# Substitutions in a nanobody against a bacterial oxidoreductase

The starting design is a 122-residue nanobody, modelled against a mostly loop-built surface of a bacterial NAD(P)-dependent oxidoreductase. Structures and effects on binding all come from a prediction model, not from laboratory tests.

Target: MCHLLAGTKMRLVVVGGAGSLYVNKEHTMTVADSPDFPDMYKPVAAAHQKALDFLRTQNNVRWTYISPAADFQADAPKTGTWIWAGEDFTLNGKGESIISYADYAAALVEEITKGNNIQKRISVVRA

Starting nanobody: QVQLVESGGGLVQAGGSLRLSCAASGSIVMFAFTGWYRQAPGKQRELVAVIDLFEDTDYADSVEGRSTISSDNAKNTVYLQLSSLKPEDTAVYYCNAVSLLGRIRGDPYDYWGQGTQVTVSS

Here is the predicted structure of the unmutated complex.
């Protein structure tokens, strides 16, 4: 995919994972590095991390990698509100890292249509 | 599973200082926030200070300038340094920690210690 998009103005928007979000100022630890990270999610988190690592080497592709909240809920209702963040793990005003698939999809459309986070990893949580 | 144990309380004269410690033991849980609350007799429990994963801090107005919260990751311990203590600071001080992944793991949202008494005499 990246070879096909190199040097074009097309955007590549990737549904990322929360496991690669940083949890310290030094950016030496991620959510997936936490000692209580569930074993069942480790393979998926590793795959999402590899995709991010590869994208960071692609200087001629207009990529955006969007990490969901750690609690990414398929069945939760759409609320219509979210907070954009960057590389750092971020909690909302209720102390939660949560977002529904419906709100994530709406946030993704907002970034596609109005955003310009080119060659950046960004993240999103419910407001 | 996780136990928070406060220490460092006691009797101190006004103008003095204390360092409170909160050590986590038991199951290993990563915390998003760790903080200190206090409750004086006849009053509601109030926030004193909080520190997050990025070492960003926030303080209640009543202790700002007289307190410092800090963490020692090597010891799984969070400290509250109180200085210029006043009789109004007399309270039971409680440690609170909010889990990073507790809801995803089915663990409690947060944990509380049993408290340590601070008494400031005039």
């Amino acid at each position: 995919m990246c070879h096909l998009l190199a040097g074009t103005k097309m955007r590549l928007v990737v549904v990322g994972g929360a496991g690669s979000l940083y949890v310290n100022k030094e950016h030496t630890m991620t959510v997936a590095d936490s000692p209580d990270f569930p074993d069942m999610y480790k393979p998926v988190a590793a795959a999402h991390q590899k995709a991010l690592d590869f994208l960071r080497t692609q200087n001629n592709v207009r990529w955006t990698y969007i990490s969901p909240a750690a609690d990414f809920q398929a069945d939760a209702p759409k609320t219509g509100t979210w907070i954009w963040a960057g590389e750092d793990f971020t909690l909302n005003g209720k102390g939660e890292s949560i977002i529904s698939y419906a709100d994530y999809a709406a946030a993704l459309v907002e970034e596609i249509t109005k955003g310009n986070n080119i060659q950046k990893r960004i993240s999103v949580v419910r407001a | 599973q996780v136990q928070l144990v406060e220490s460092g309380g006691g009797l101190v004269q006004a103008g003095g200082s204390l360092r409170l410690s909160c050590a986590a033991s038991g199951s290993i849980v990563m915390f998003a926030f760790t903080g200190w609350y206090r409750q004086a007799p006849g009053k509601q429990r109030e926030l004193v200070a909080v520190i997050d994963l990025f070492e960003d801090t926030d303080y209640a107005d009543s202790v700002e300038g007289r307190s410092t919260i800090s963490s020692d990751n090597a010891k799984n311990t969070v400290y509250l340094q109180l200085s210029s203590l006043k009789p109004e600071d007399t309270a039971v001080y409680y440690c609170n920690a909010v889990s990073l992944l507790g809801r995803i793991r089915g663990d409690p949202y947060d944990y509380w210690g049993q408290g340590t008494q601070v008494t400031v005499s005039s």

Numbering runs sequentially along each chain, without an antibody scheme. In CDR1, Ile28 and Met30 rest on the target's Pro35, and Phe33 on its Leu91. In CDR2, Leu53 meets the target's Val23, while Phe54 lies against its Tyr22, Val23, Asn24 and Asp88.

From CDR3, Leu100 covers the target's Phe89, Leu101 its Asp36 and Phe37, and Ile104 its Ala70 and Asp71. Arg103 forms a salt bridge with target Glu96, and Arg105 and Tyr109 hydrogen-bond to the target backbone at Asp36 and Lys94, respectively. Each mutant is built on and compared with the baseline, the best design so far.

## F54Y and L101P

F54Y with L101P comes out far behind in the prediction. The model cannot place the mutant reliably, so there are no new contacts to read. Tyrosine adds a hydroxyl beside the target's Tyr22 to Asn24 loop, while proline removes leucine's reach toward target Phe37 and constrains CDR3. Either could be responsible.

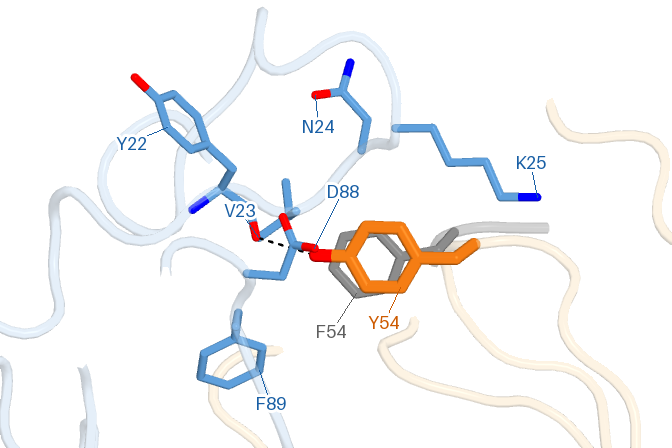
F54Y beside target Tyr22, Val23, Asn24 and Asp88, with the old side chain gray, the new one orange and target residues blue. These views use one predicted model apiece and draw its polar contacts as dashes; the discussion ignores those that don't recur across predictions.

## V29G, L101K and I104M

Together, V29G, L101K and I104M are expected to hurt badly. No dependable binding mode emerges. Val29 only grazes the target's Asp36, though glycine may loosen CDR1. Lysine brings charge to the leucine's site on target Phe37, and methionine is longer and more flexible than the isoleucine on target Ala70.

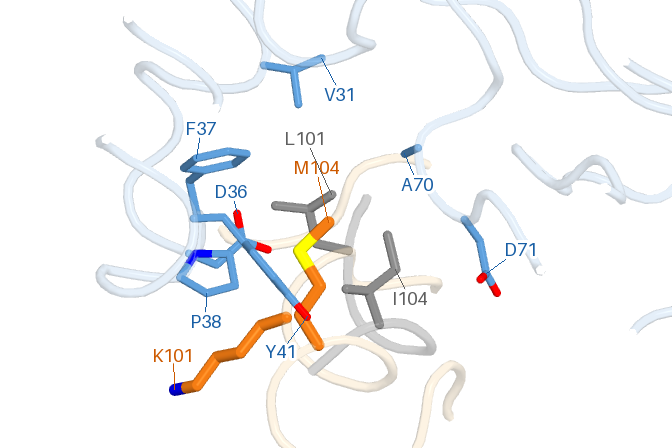
L101K and I104M near target Asp36, Phe37, Ala70 and Asp71.

## L100F and L101R

The calculation strongly disfavors L100F with L101R, and leaves the mutant's position uncertain. Both leucines sit against target phenylalanines, Phe89 and Phe37. Arginine might in principle pair with the target's Asp36, but any such benefit seems outweighed by added bulk or lost nonpolar packing.

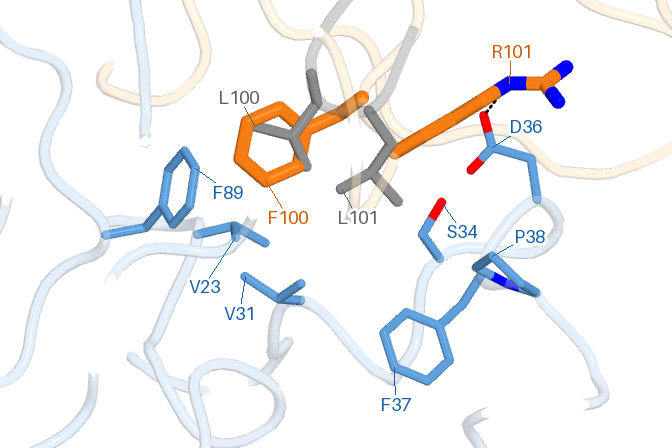
L100F and L101R near target Asp36, Phe37 and Phe89.

## I28K and I104V

With I28K and I104V, the nanobody is far more likely to bind, by the model. Lys28 still lies on the target's Pro35, presumably through its hydrocarbon stem, and the shorter Val104 keeps target Ala70 and Asp71. Leu100 now also reaches target Val23. The smaller side chain may let CDR3 settle, but the contacts change too little to explain so large a gain or assign it. Both substitutions enter the baseline.

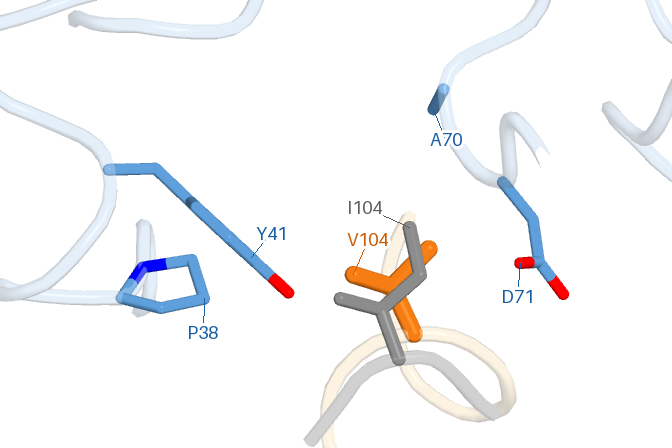
I104V beside target Pro38, Tyr41, Ala70 and Asp71.

## M30I and G106Y

The mutant carrying M30I and G106Y is far inferior by the score. It has no trustworthy docking arrangement. In the baseline, Met30 spans the target's Val23, Ser34 and Pro35, while Gly106 makes no lasting contact. Shortening the first and enlarging the second could each disturb the fit.

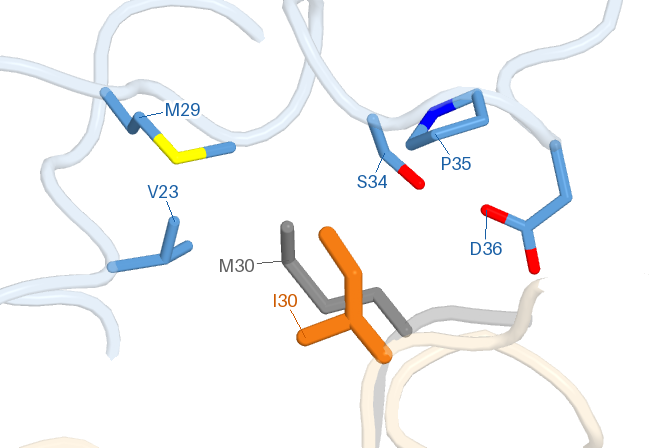
M30I near target Val23, Met29, Ser34 and Pro35.

## K28L, F33Y and Y109F

K28L, F33Y and Y109F leave the nanobody much less likely to bind, by the model. Its placement is unresolved. The substitutions remove the charge near the target's Pro35, add a hydroxyl by its Leu91, and take one from Tyr109, which in this baseline only brushes target Lys94 and Gly95. Their effects cannot be separated.

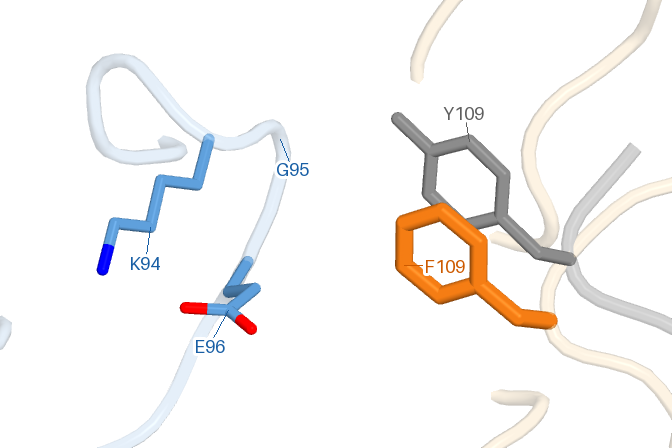
Y109F near target Lys94, Gly95 and Glu96.

## F33L and F54V

F33L with F54V is expected to hurt substantially. Leu33 keeps the target's Leu91, but Val54 loses its Tyr22 and Val23, lying against Asn24, Lys25 and Asp88 instead. The nanobody's Ala32 and Leu53 pick up target Phe89, without making up the loss. Valine is plausibly too small to cover what the ring covers, though F33L may contribute.

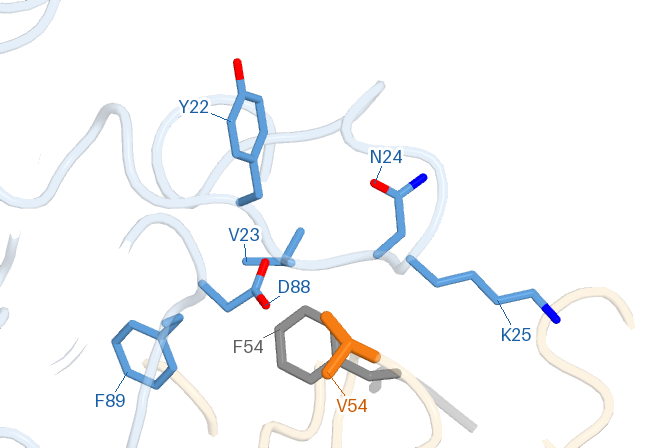
F54V among target Tyr22, Val23, Asn24, Lys25 and Asp88.

## V29L, A32P and D56F

In the prediction, the combination of V29L, A32P and D56F falls far behind. No reliable complex is found. Val29 and Ala32 only skim the target's Asp36 and Leu91, and Asp56 has no steady partner, so lost contacts explain little. Proline may distort CDR1.

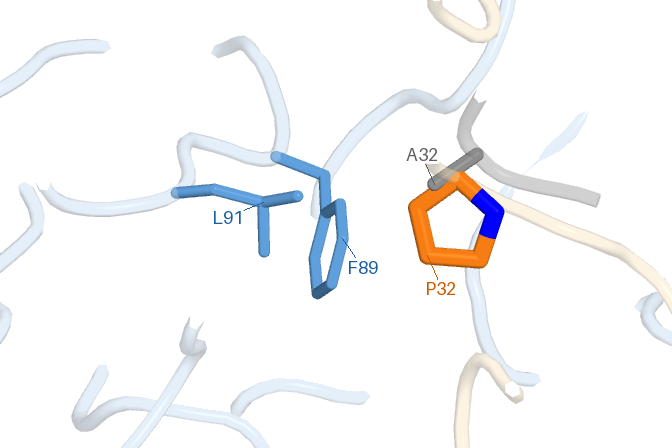
A32P near target Phe89 and Leu91.

## F54H, L101F and R103K

F54H, L101F and R103K are heavily disfavored by the calculation, which settles on no clear orientation. Histidine offers the target's Tyr22 and Val23 a smaller, more polar ring, and phenylalanine may crowd its Phe37. Arg103 is only marginally in touch with target Glu96 in this baseline, and lysine keeps the charge, making that substitution a less obvious suspect.

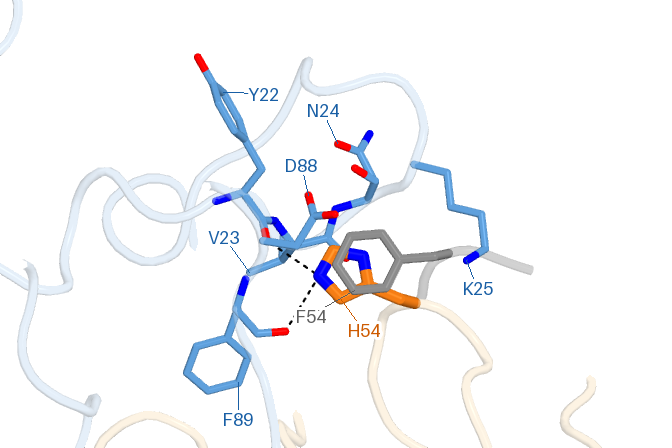
F54H near target Tyr22, Val23, Asn24 and Asp88.

## V29L and F54Y

By the score, V29L with F54Y is greatly inferior. Again the nanobody cannot be positioned with confidence. Both changes are chemically modest: an extra carbon near the target's Asp36 and a hydroxyl near its Tyr22 and Asp88. Position 54 may have little tolerance, but V29L has also appeared in an unfavorable mutant.

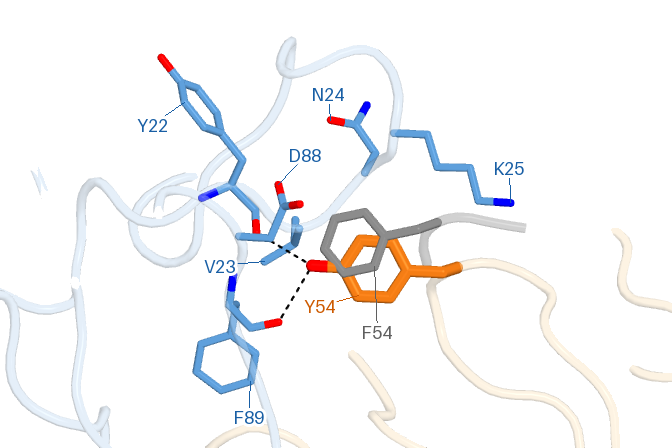
F54Y near target Tyr22, Val23, Asn24 and Asp88.

## L53N, G106Y and P108E

L53N, G106Y and P108E together are expected to help. Asn53 trades leucine's packing on the target's Val23 for a hydrogen bond to that residue's backbone. Tyr106 hydrogen-bonds to target Asp71 and Gln73, where glycine offers no side chain. Position 108 still has no steady contact.

Elsewhere, Glu55 gains the target's Lys25, Leu101 its Val31, and Arg103 a hydrogen bond to its Lys94 backbone, while Met30 leaves target Pro35 and Phe33 leaves target Leu91. The new hydrogen bonds are a plausible source of the gain, and G106Y, unfavorable earlier alongside M30I, evidently depends on its company. All three substitutions join the baseline.

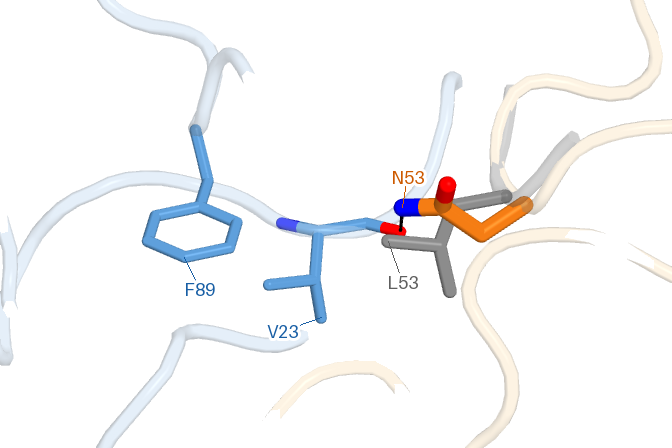
L53N beside target Val23 and Phe89.

## F54Y, L101F and R105H

The model makes binding far less likely with F54Y, L101F and R105H, and gives no dependable arrangement. Besides the hydroxyl at 54, the mutant puts a ring where Leu101 fits against the target's Val31, Asp36 and Phe37. Histidine probably lacks the reach for Arg105's hydrogen bond to the target's Asp36 backbone.

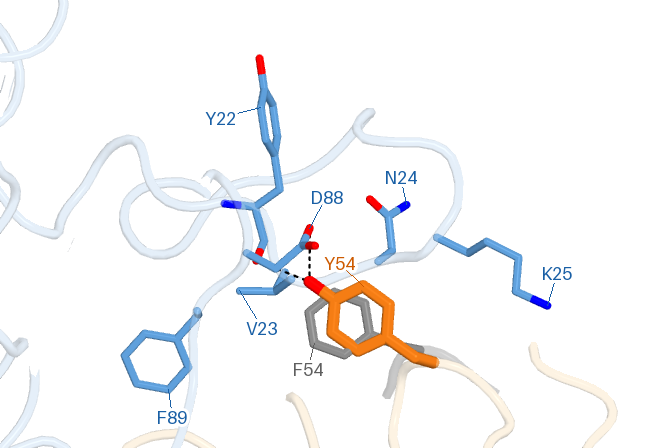
F54Y near target Tyr22, Asn24, Lys25 and Asp88.

## K28T, N53L and Y106G

K28T, N53L and Y106G come out a long way behind in the prediction. Thr28 still rests on the target's Pro35, but the two reversions erase the hydrogen bonds to its Val23, Asp71 and Gln73. Leu100 and Leu101 also lose target Val23 and Val31.

Restored packing by Met30, Leu53 and Phe33 does not compensate, nor does separating Glu55 from the like-charged target Glu26. This supports a role for the hydrogen bonds, although K28T clouds the comparison.

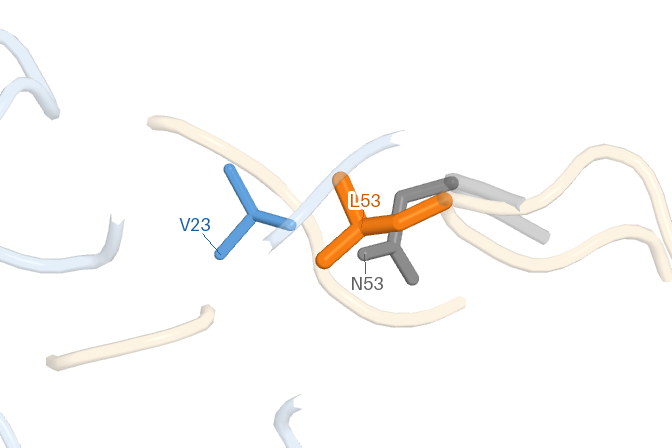
N53L beside target Val23.

## F54D and Y106N

Combining F54D and Y106N is expected to hurt severely. With no credible placement, the explanation rests on chemistry. Aspartate replaces the ring with a negative charge beside the target's Asp88, and asparagine is probably too short to reach its Asp71 and Gln73 as tyrosine does.

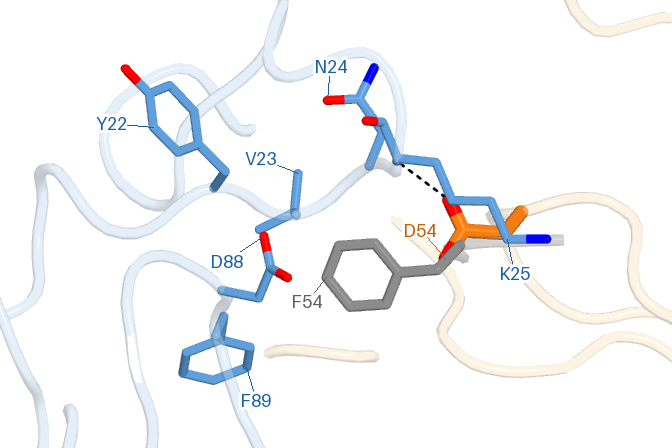
F54D near target Tyr22, Val23, Lys25 and Asp88.

## N53S and R105S

N53S with R105S is far inferior to the baseline by the score. Ser53 preserves the hydrogen bond to the target's Val23 backbone, whereas Ser105 loses the one to its Asp36 and merely grazes Asp36 and Pro38. Tyr106 also lets go of target Asp71, Arg103 of target Lys94, and Glu55 of target Lys25, while Met30 and Phe33 regain their earlier packing. Losing the arginine looks the likelier cause, though it is not isolated.

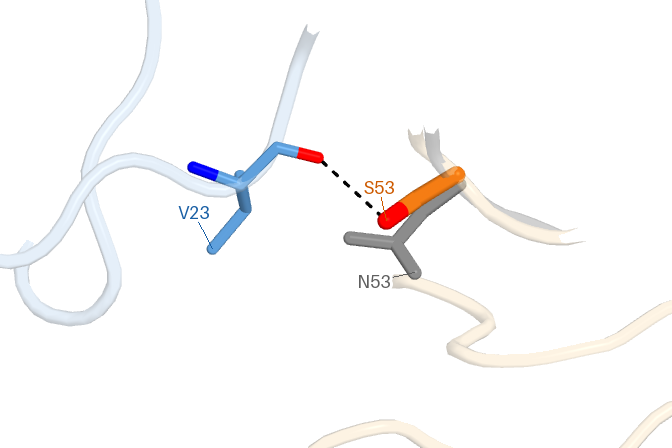
N53S beside target Val23.

## M30S, N53Q and F54K

The calculation strongly disfavors M30S, N53Q and F54K, leaving the mutant's orientation in doubt. All three positions contact the target's Val23 in the baseline. Serine gives up nonpolar surface, glutamine lengthens the hydrogen-bonding side chain, and lysine removes the ring. Any attraction to target Asp88 seems insufficient.

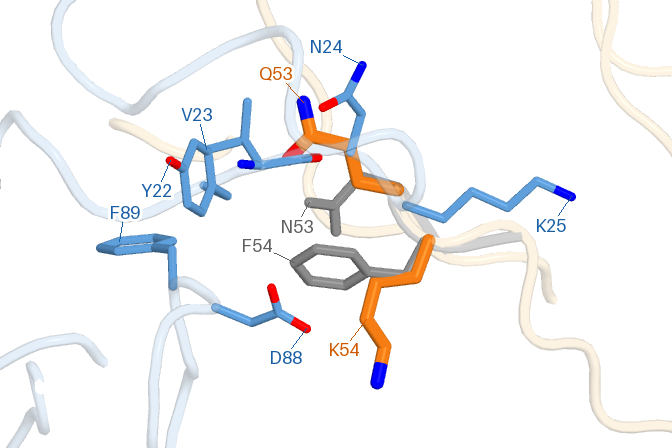
F54K and N53Q, laid onto the baseline's pose, near target Tyr22, Val23, Asn24 and Asp88.

## V29T, F54Y and V104M

V29T, F54Y and V104M put the mutant far behind in the prediction. Yet Tyr54 looks well accommodated, packing along the target's Val23 to Lys25 and hydrogen-bonding to its Asp88 and Tyr22 backbone. Thr29 remains peripheral.

Met104 keeps target Ala70 but loses Asp71, as does Tyr106, and the Arg103 and Glu55 contacts with target Lys94 and Lys25 disappear. Met30 and Arg105 pick up target Met29 and Pro38. Added hydrogen bonds at one position may not pay for a poorer fit elsewhere.

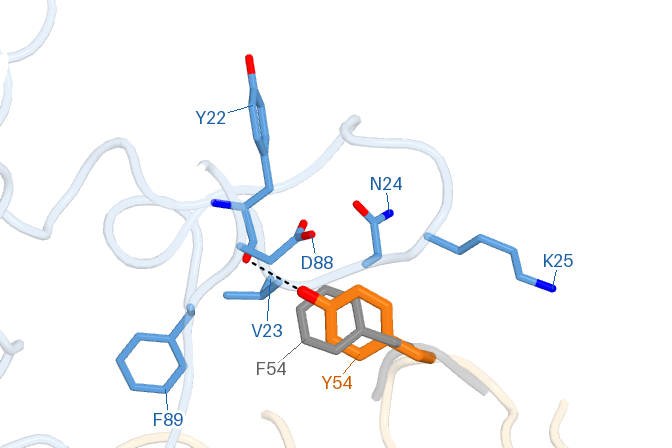
F54Y among target Tyr22, Val23, Asn24, Lys25 and Asp88.

## M30I and V98Q

M30I with V98Q is favored by the calculation. Ile30 keeps the target's Ser34, giving up its Val23 for Pro35. Position 98 has no steady contact before or after, and Arg103 stops packing against target Glu96. These shifts do not clearly explain the gain. M30I fared badly in an earlier mutant, so its effect appears to depend on the surrounding sequence. Both substitutions are kept.

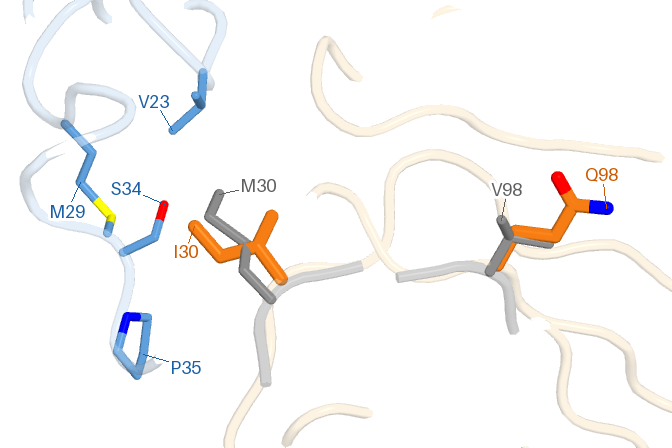
M30I and V98Q, with target Val23, Met29, Ser34 and Pro35.

## What the predictions favor

That last mutant is the best overall, combining I28K, M30I, L53N, V98Q, I104V, G106Y and P108E. It is far superior to the start by the score, and its interface is modelled with confidence.

Final nanobody: QVQLVESGGGLVQAGGSLRLSCAASGSKVIFAFTGWYRQAPGKQRELVAVIDNFEDTDYADSVEGRSTISSDNAKNTVYLQLSSLKPEDTAVYYCNAQSLLGRVRYDEYDYWGQGTQVTVSS

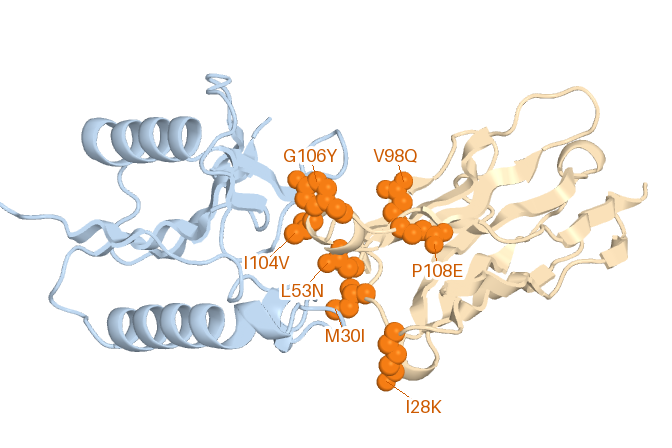
The final complex, with the target pale blue, the nanobody pale orange and side chains that differ from the start as orange spheres.

The predictions favor a nonpolar core: Phe54 against the target's Tyr22 to Asn24 and Asp88, Leu100 on its Val23 and Phe89, and Leu101 among its Val31, Asp36, Phe37 and Phe89. Compact, branched Ile30 and Val104 suit target Pro35 and Ala70, with Lys28 also resting on Pro35.

Around that core, they favor side chains that can reach hydrogen-bond partners. Asn53, Arg103 and Arg105 engage the target backbone at Val23, Lys94 and Asp36, and Tyr106 reaches target Asp71 and Gln73. Glu55 forms a salt bridge with target Lys25, though it sits close to the like-charged Glu26.

Since substitutions always come in groups, the cautions rest on recurring patterns. Every mutant that replaces Phe54 or Leu101 fares far worse in the model, even with conservative replacements. The predictions favor leaving those two alone, and avoiding methionine at 104 or shorter side chains in place of Arg105 and Tyr106.